Interviewer: What is the target, and where is its site?

Designer: It is a bacterial pilus assembly protein, and the site is a mostly helical surface. All structures and binding effects here are computed predictions, not measurements.

Interviewer: The target sequence is: MQKTIIDSGPLIALFDGSDKYHNKVLNFIKSYKGKLITSWPVITEVSHMLDFNLQVQIDFLKWCEMGGIEVYNITQDEISNIRIMMEKYIDIPMDLANGTLMYIANKEKIKNIVSIDSDFDIYITLKKQSLNNLLKKT

The starting nanobody is: QVQLQESGGGLVQPGGSLRLSCAASGSIDNVLFMGWYRQPPGKQREWVATIVGRTATSYADSVKGRFAISRDNAKNTVYLQMNDLKPEDTAVYYCNAFKIGSESWGQGTQVTVSS

Numbering runs sequentially along each chain. What happens in the first trial, with N to M at binder position 30 and F to M at 98?

Designer: N30, in CDR1, grazes target M66, while F98, in CDR3, rests against target I29 and K30. Predicted affinity falls sharply. No reliable pose emerges, so the lost ring is only a suspect.

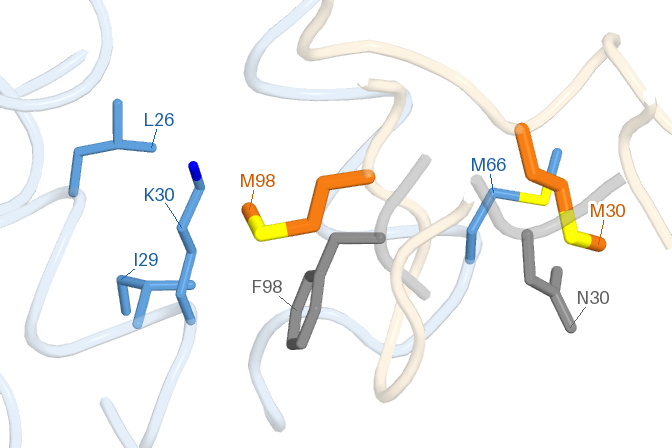
F to M at 98 and N to M at 30 near target I29, K30 and M66, with old side chains gray, new ones orange and target residues blue. Only one of the repeated predictions is pictured each time, with dashes for its possible hydrogen bonds; the description keeps to bonds found in a majority of the models.

Interviewer: And N to S at 30 with F to Q at 98?

Designer: The same contacts are at stake. This ranks lower than the start, with an uncertain pose. Glutamine may be a poor substitute for a broad aromatic face.

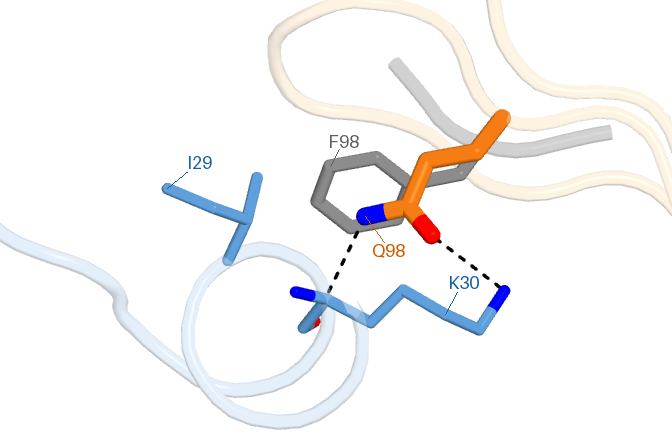
F to Q at 98 beside target I29 and K30.

Interviewer: What about F to Y at 33 and T to I at 50?

Designer: F33 nestles among target L14, L26, I29 and K30, and T50, in CDR2, also meets L26. The pair is expected to reduce affinity greatly. The binder cannot be placed confidently; perhaps the added bulk crowds that patch.

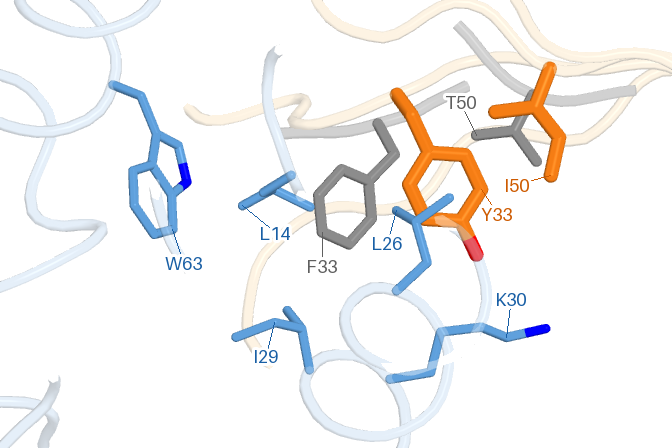
F to Y at 33 and T to I at 50 near target L14, L26, I29 and K30.

Interviewer: A to G at 56, with N to H at 96?

Designer: A56 touches target F15, and N96 hydrogen-bonds to target K30. The variant ranks far lower and has no dependable pose. Disturbing either contact could be responsible.

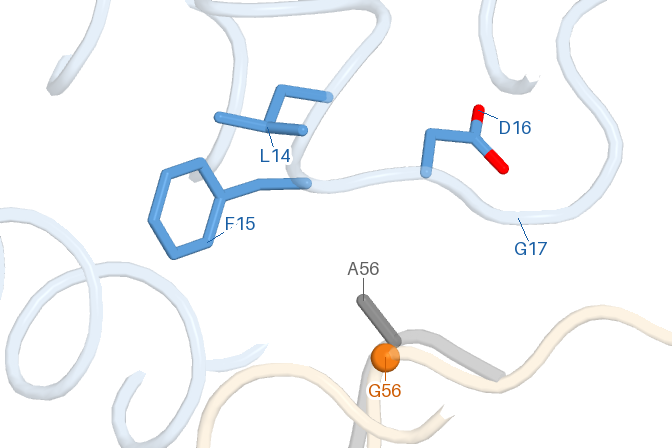
A to G at 56, overlaid on the earlier pose, near target F15.

Interviewer: How about G to R at 53 and E to N at 103?

Designer: G53 just brushes target D59, while E103 forms a salt bridge with target K30. Predicted affinity drops steeply. The geometry is unresolved, but neutral asparagine cannot preserve that charge pairing, which may contribute.

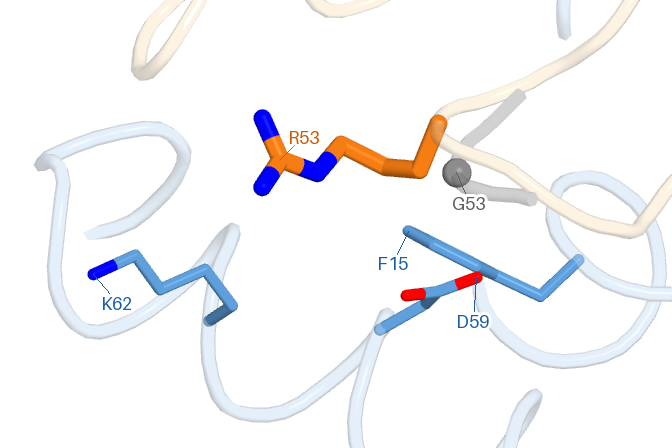
G to R at 53 near target F15, D59 and K62.

Interviewer: What of L to P at 32 and F to M at 33?

Designer: L32 lies against target W63, M66 and G68, and F33 occupies the patch around target L26. The ranking hardly moves, so the start remains the working design. Proline keeps W63 and M66, and methionine reaches target L14, L26 and W63. Packing gains and losses apparently cancel.

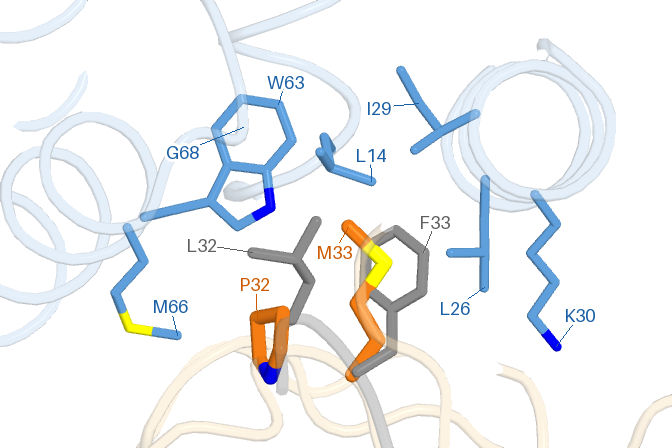
L to P at 32 and F to M at 33 near target L14, L26, W63 and M66.

Interviewer: And D to L at 29 with S to T at 58?

Designer: D29 scarcely reaches target M66, and S58 hydrogen-bonds to target H22. This is far inferior by the score. With no trustworthy pose, I can only guess that threonine's extra methyl disturbs the bond.

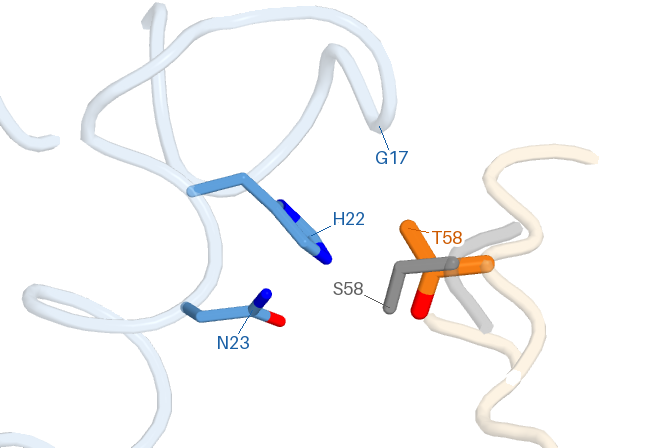
S to T at 58 near target G17, H22 and N23.

Interviewer: What about G to M at 53 and F to W at 98?

Designer: Glycine offers only its faint touch on target D59, and F98 covers target I29 and K30. Predicted affinity rises, and this becomes the working design. M53 spans target F15, D59, K62 and M66, while W98 retains the old ring's partners. Methionine plausibly fills empty space, though either edit could supply the gain.

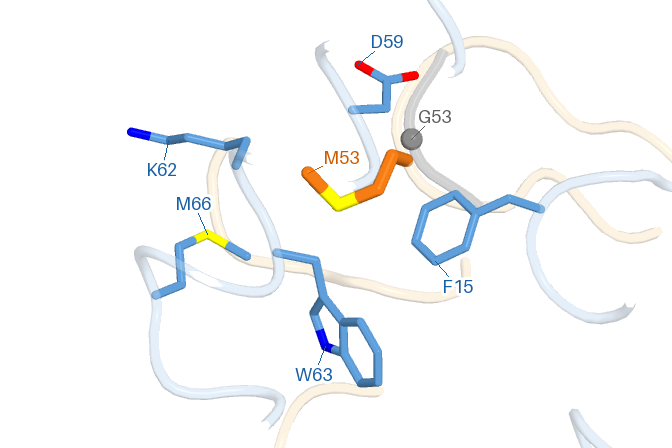
G to M at 53 among target F15, D59, K62, W63 and M66.

Interviewer: From there, L to N at 32 and F to M at 33?

Designer: L32 now leans on target W63, with F33 still in its patch. Predicted affinity holds level, and neither edit is kept. N32 still meets W63, and M33 touches target L26, K30 and W63. Binder V52 and M53 also gain W63, possibly offsetting lost packing.

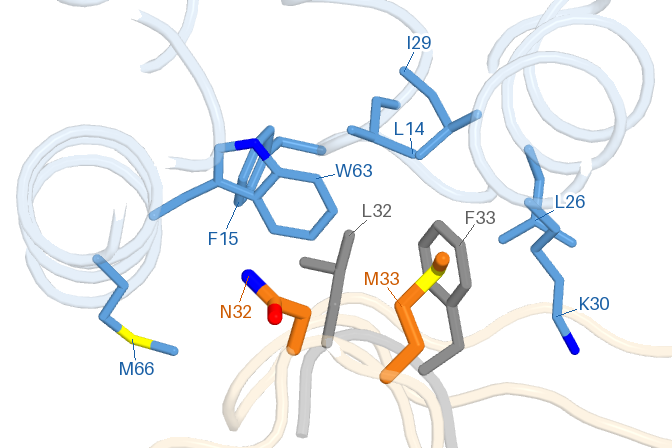
L to N at 32 and F to M at 33 near target L26, K30 and W63.

Interviewer: And F to L at 33 with R to F at 54?

Designer: F33 contacts target L14, L26, I29 and K30. R54 holds target D59 through a salt bridge and a backbone hydrogen bond. The modelled interface improves, and both edits join the working design. L33 keeps L26 and K30; F54 keeps the backbone bond and lies against D59. Binder M53 trades target M66 for W63, and binder T55 gains target V56. Better seating of CDR2 may outweigh the lost salt bridge.

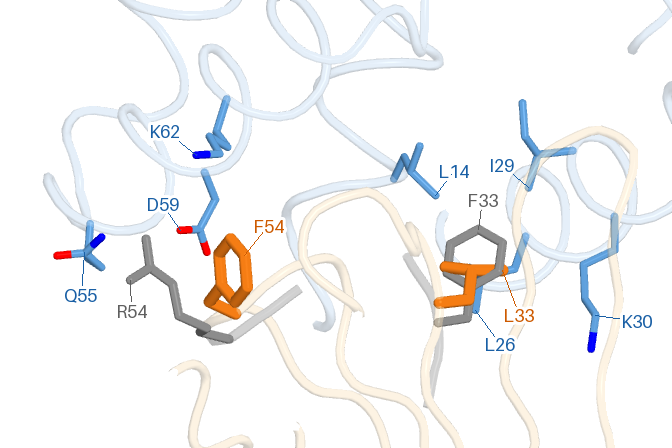
F to L at 33 and R to F at 54 near target L26, K30 and D59.

Interviewer: How do F to Y at 54 and W to E at 98 fare?

Designer: F54 sits against target D59, and W98 against target I29 and K30. The result is roughly a tie, so the working design stays. Y54 adds target K62, while E98 keeps only K30. Gains here and elsewhere may balance the missing tryptophan.

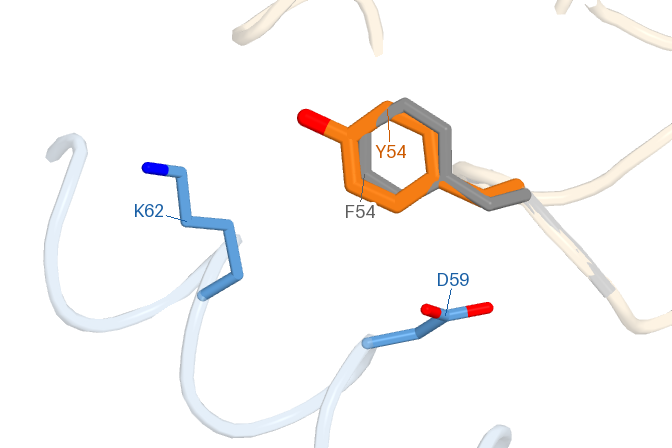
F to Y at 54 beside target D59 and K62.

Interviewer: F to L at 54, with I to V at 100?

Designer: F54 engages target D59, and I100 skims target G34, L36 and G68. The variant ranks lower. L54 preserves the D59 contacts, but V100 has no stable partner, and binder S58 loses packing against target H22. The smaller side chains may bury less surface.

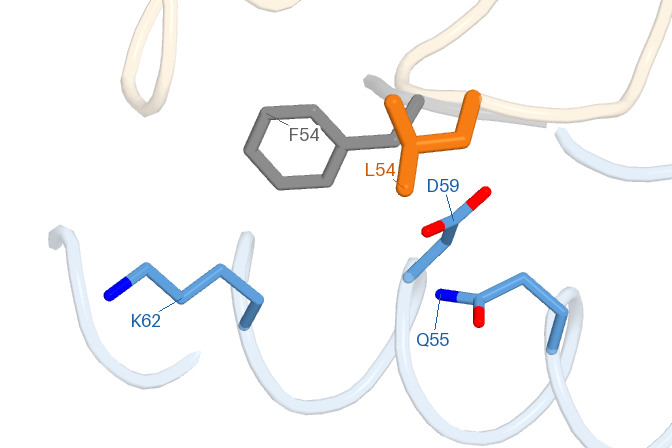
F to L at 54 near target Q55, D59 and K62.

Interviewer: What about L to V at 32 and T to N at 55?

Designer: L32 touches target W63. T55 fits against target Q55 and V56 and hydrogen-bonds to D59 through both backbone and side chain. Predicted affinity falls a long way, leaving no convincing pose. Asparagine may fail to reproduce threonine's combination of packing and bonding.

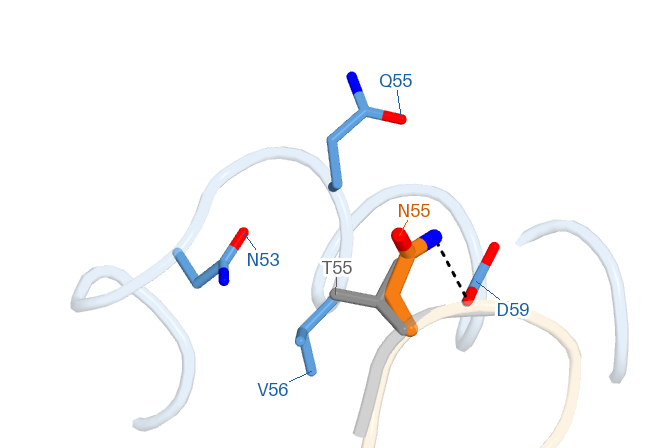
T to N at 55 near target Q55, V56 and D59.

Interviewer: And L to P at 32 with T to V at 55?

Designer: Starting from those same contacts, the modelled interface deteriorates. P32 touches target W63 and M66. V55 retains the packing and backbone bond but lacks the hydroxyl that bonds to target D59. That is the likelier cost, since proline was tolerated in an earlier pairing.

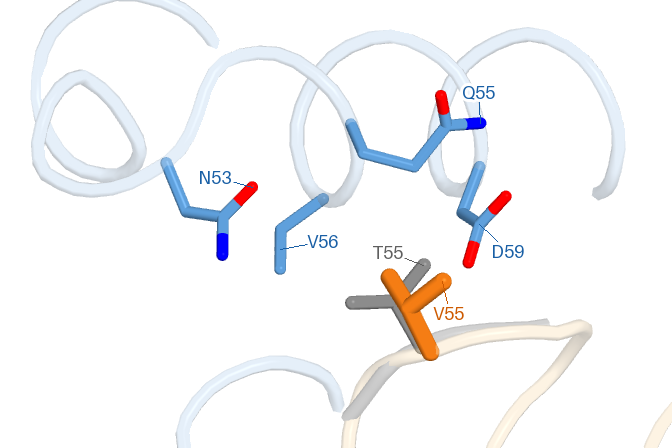
T to V at 55 near target Q55, V56 and D59.

Interviewer: What follows from L to M at 33 and V to I at 52?

Designer: L33 meets target L26 and K30, and V52 meets target F15. These edits are expected to reduce affinity. Yet M33 adds target I29, I52 adds target L14, and binder W98 gains a hydrogen bond to K30's backbone. The contacts do not explain the decline.

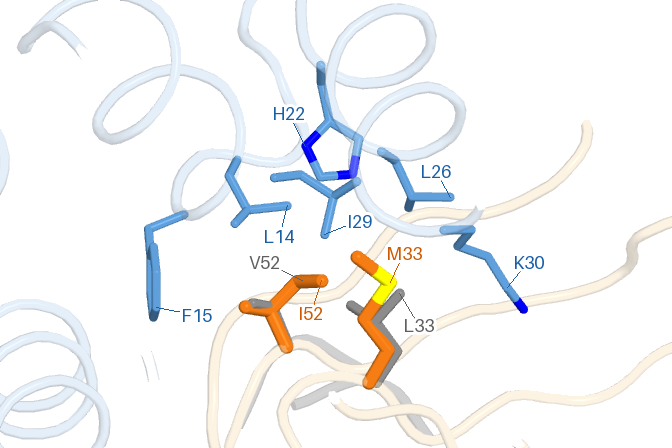
L to M at 33 and V to I at 52 near target L14, F15, L26 and I29.

Interviewer: V to A at 52, with F to A at 54?

Designer: They cover target F15 and D59, respectively. The variant is much inferior by the score, and its placement is unclear. Trimming both probably removes too much of CDR2's packing surface.

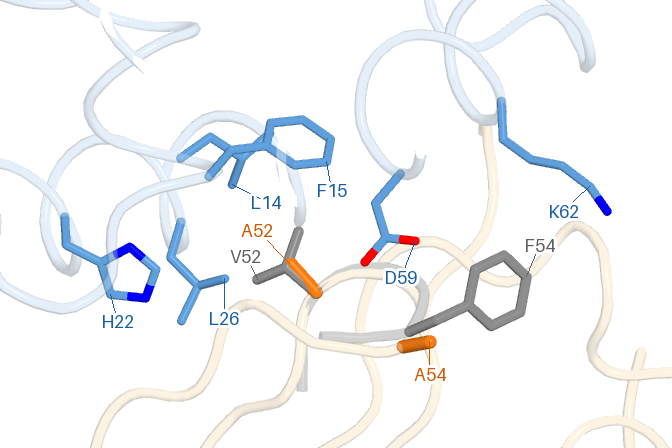
V to A at 52 and F to A at 54 near target F15 and D59.

Interviewer: How about M to G at 53 and S to L at 58?

Designer: M53 bridges target F15, D59, K62 and W63, while S58 touches and hydrogen-bonds to target H22. Predicted affinity falls heavily. No pose is credible, but losing methionine's reach and serine's hydroxyl could each matter.

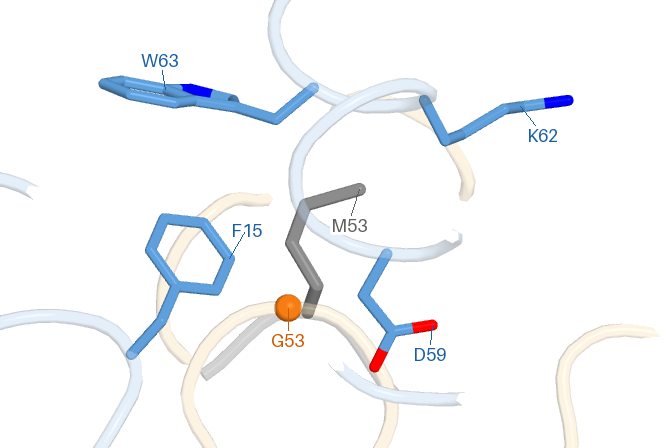
M to G at 53, overlaid on the earlier pose, near target F15, D59, K62 and W63.

Interviewer: And F to R at 54 with T to S at 55?

Designer: Both old residues bond to target D59, and T55 also touches target Q55 and V56. This ranks far lower. Arginine restores the salt bridge and serine keeps a side-chain bond to D59, but position 55 loses its backbone bond and its Q55 contact. Charge pairing apparently cannot compensate for a looser fit.

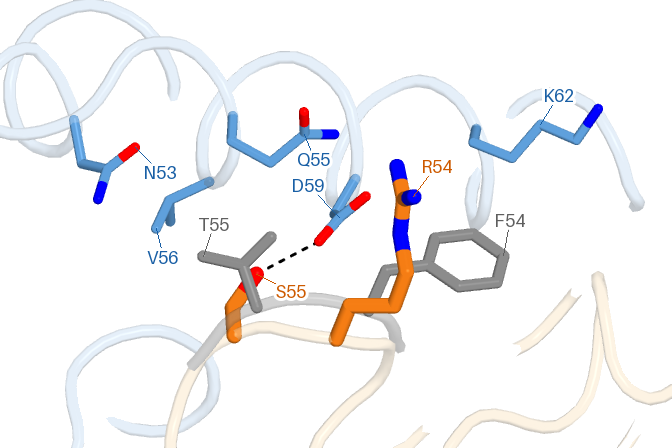
F to R at 54 and T to S at 55 near target Q55, V56 and D59.

Interviewer: Which design ranks highest overall?

Designer: The one carrying F to L at 33, G to M at 53, R to F at 54 and F to W at 98. It ranks far above the start, with moderate confidence in its predicted interface.

Its sequence is: QVQLQESGGGLVQPGGSLRLSCAASGSIDNVLLMGWYRQPPGKQREWVATIVMFTATSYADSVKGRFAISRDNAKNTVYLQMNDLKPEDTAVYYCNAWKIGSESWGQGTQVTVSS

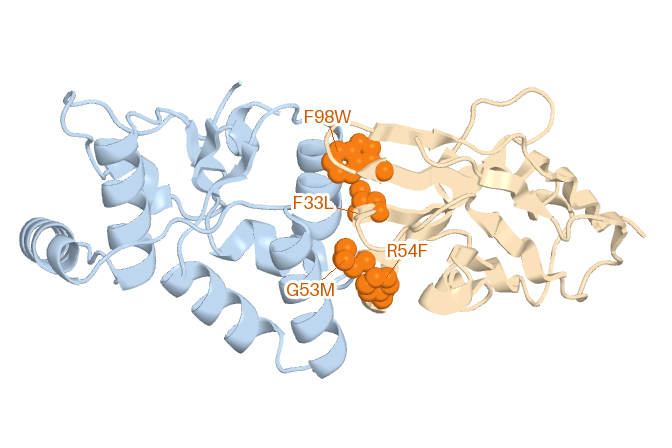
The final complex, with the target pale blue, the binder pale orange and side chains that differ from the start as orange spheres.

Interviewer: What does this target want from a binder?

Designer: The predictions favor a closely packed CDR2: valine at 52 against target F15, a long nonpolar side chain at 53 reaching F15 and W63, an aromatic ring at 54 beside target D59, and threonine at 55 to pack while bonding to D59. Small A56 and S58 meet target F15 and H22.

Around target K30, they favor leucine at 33 and tryptophan at 98, with binder Y37 supplying a hydrogen bond and E103 a salt bridge. Position 32, beside target W63, seems more tolerant.

They discourage trimming CDR2, removing the hydroxyls at 55 or 58, or neutralizing 103. Because the edits come in pairs, these individual preferences remain inferences. Avoid assuming that extra contacts or another salt bridge will raise predicted affinity.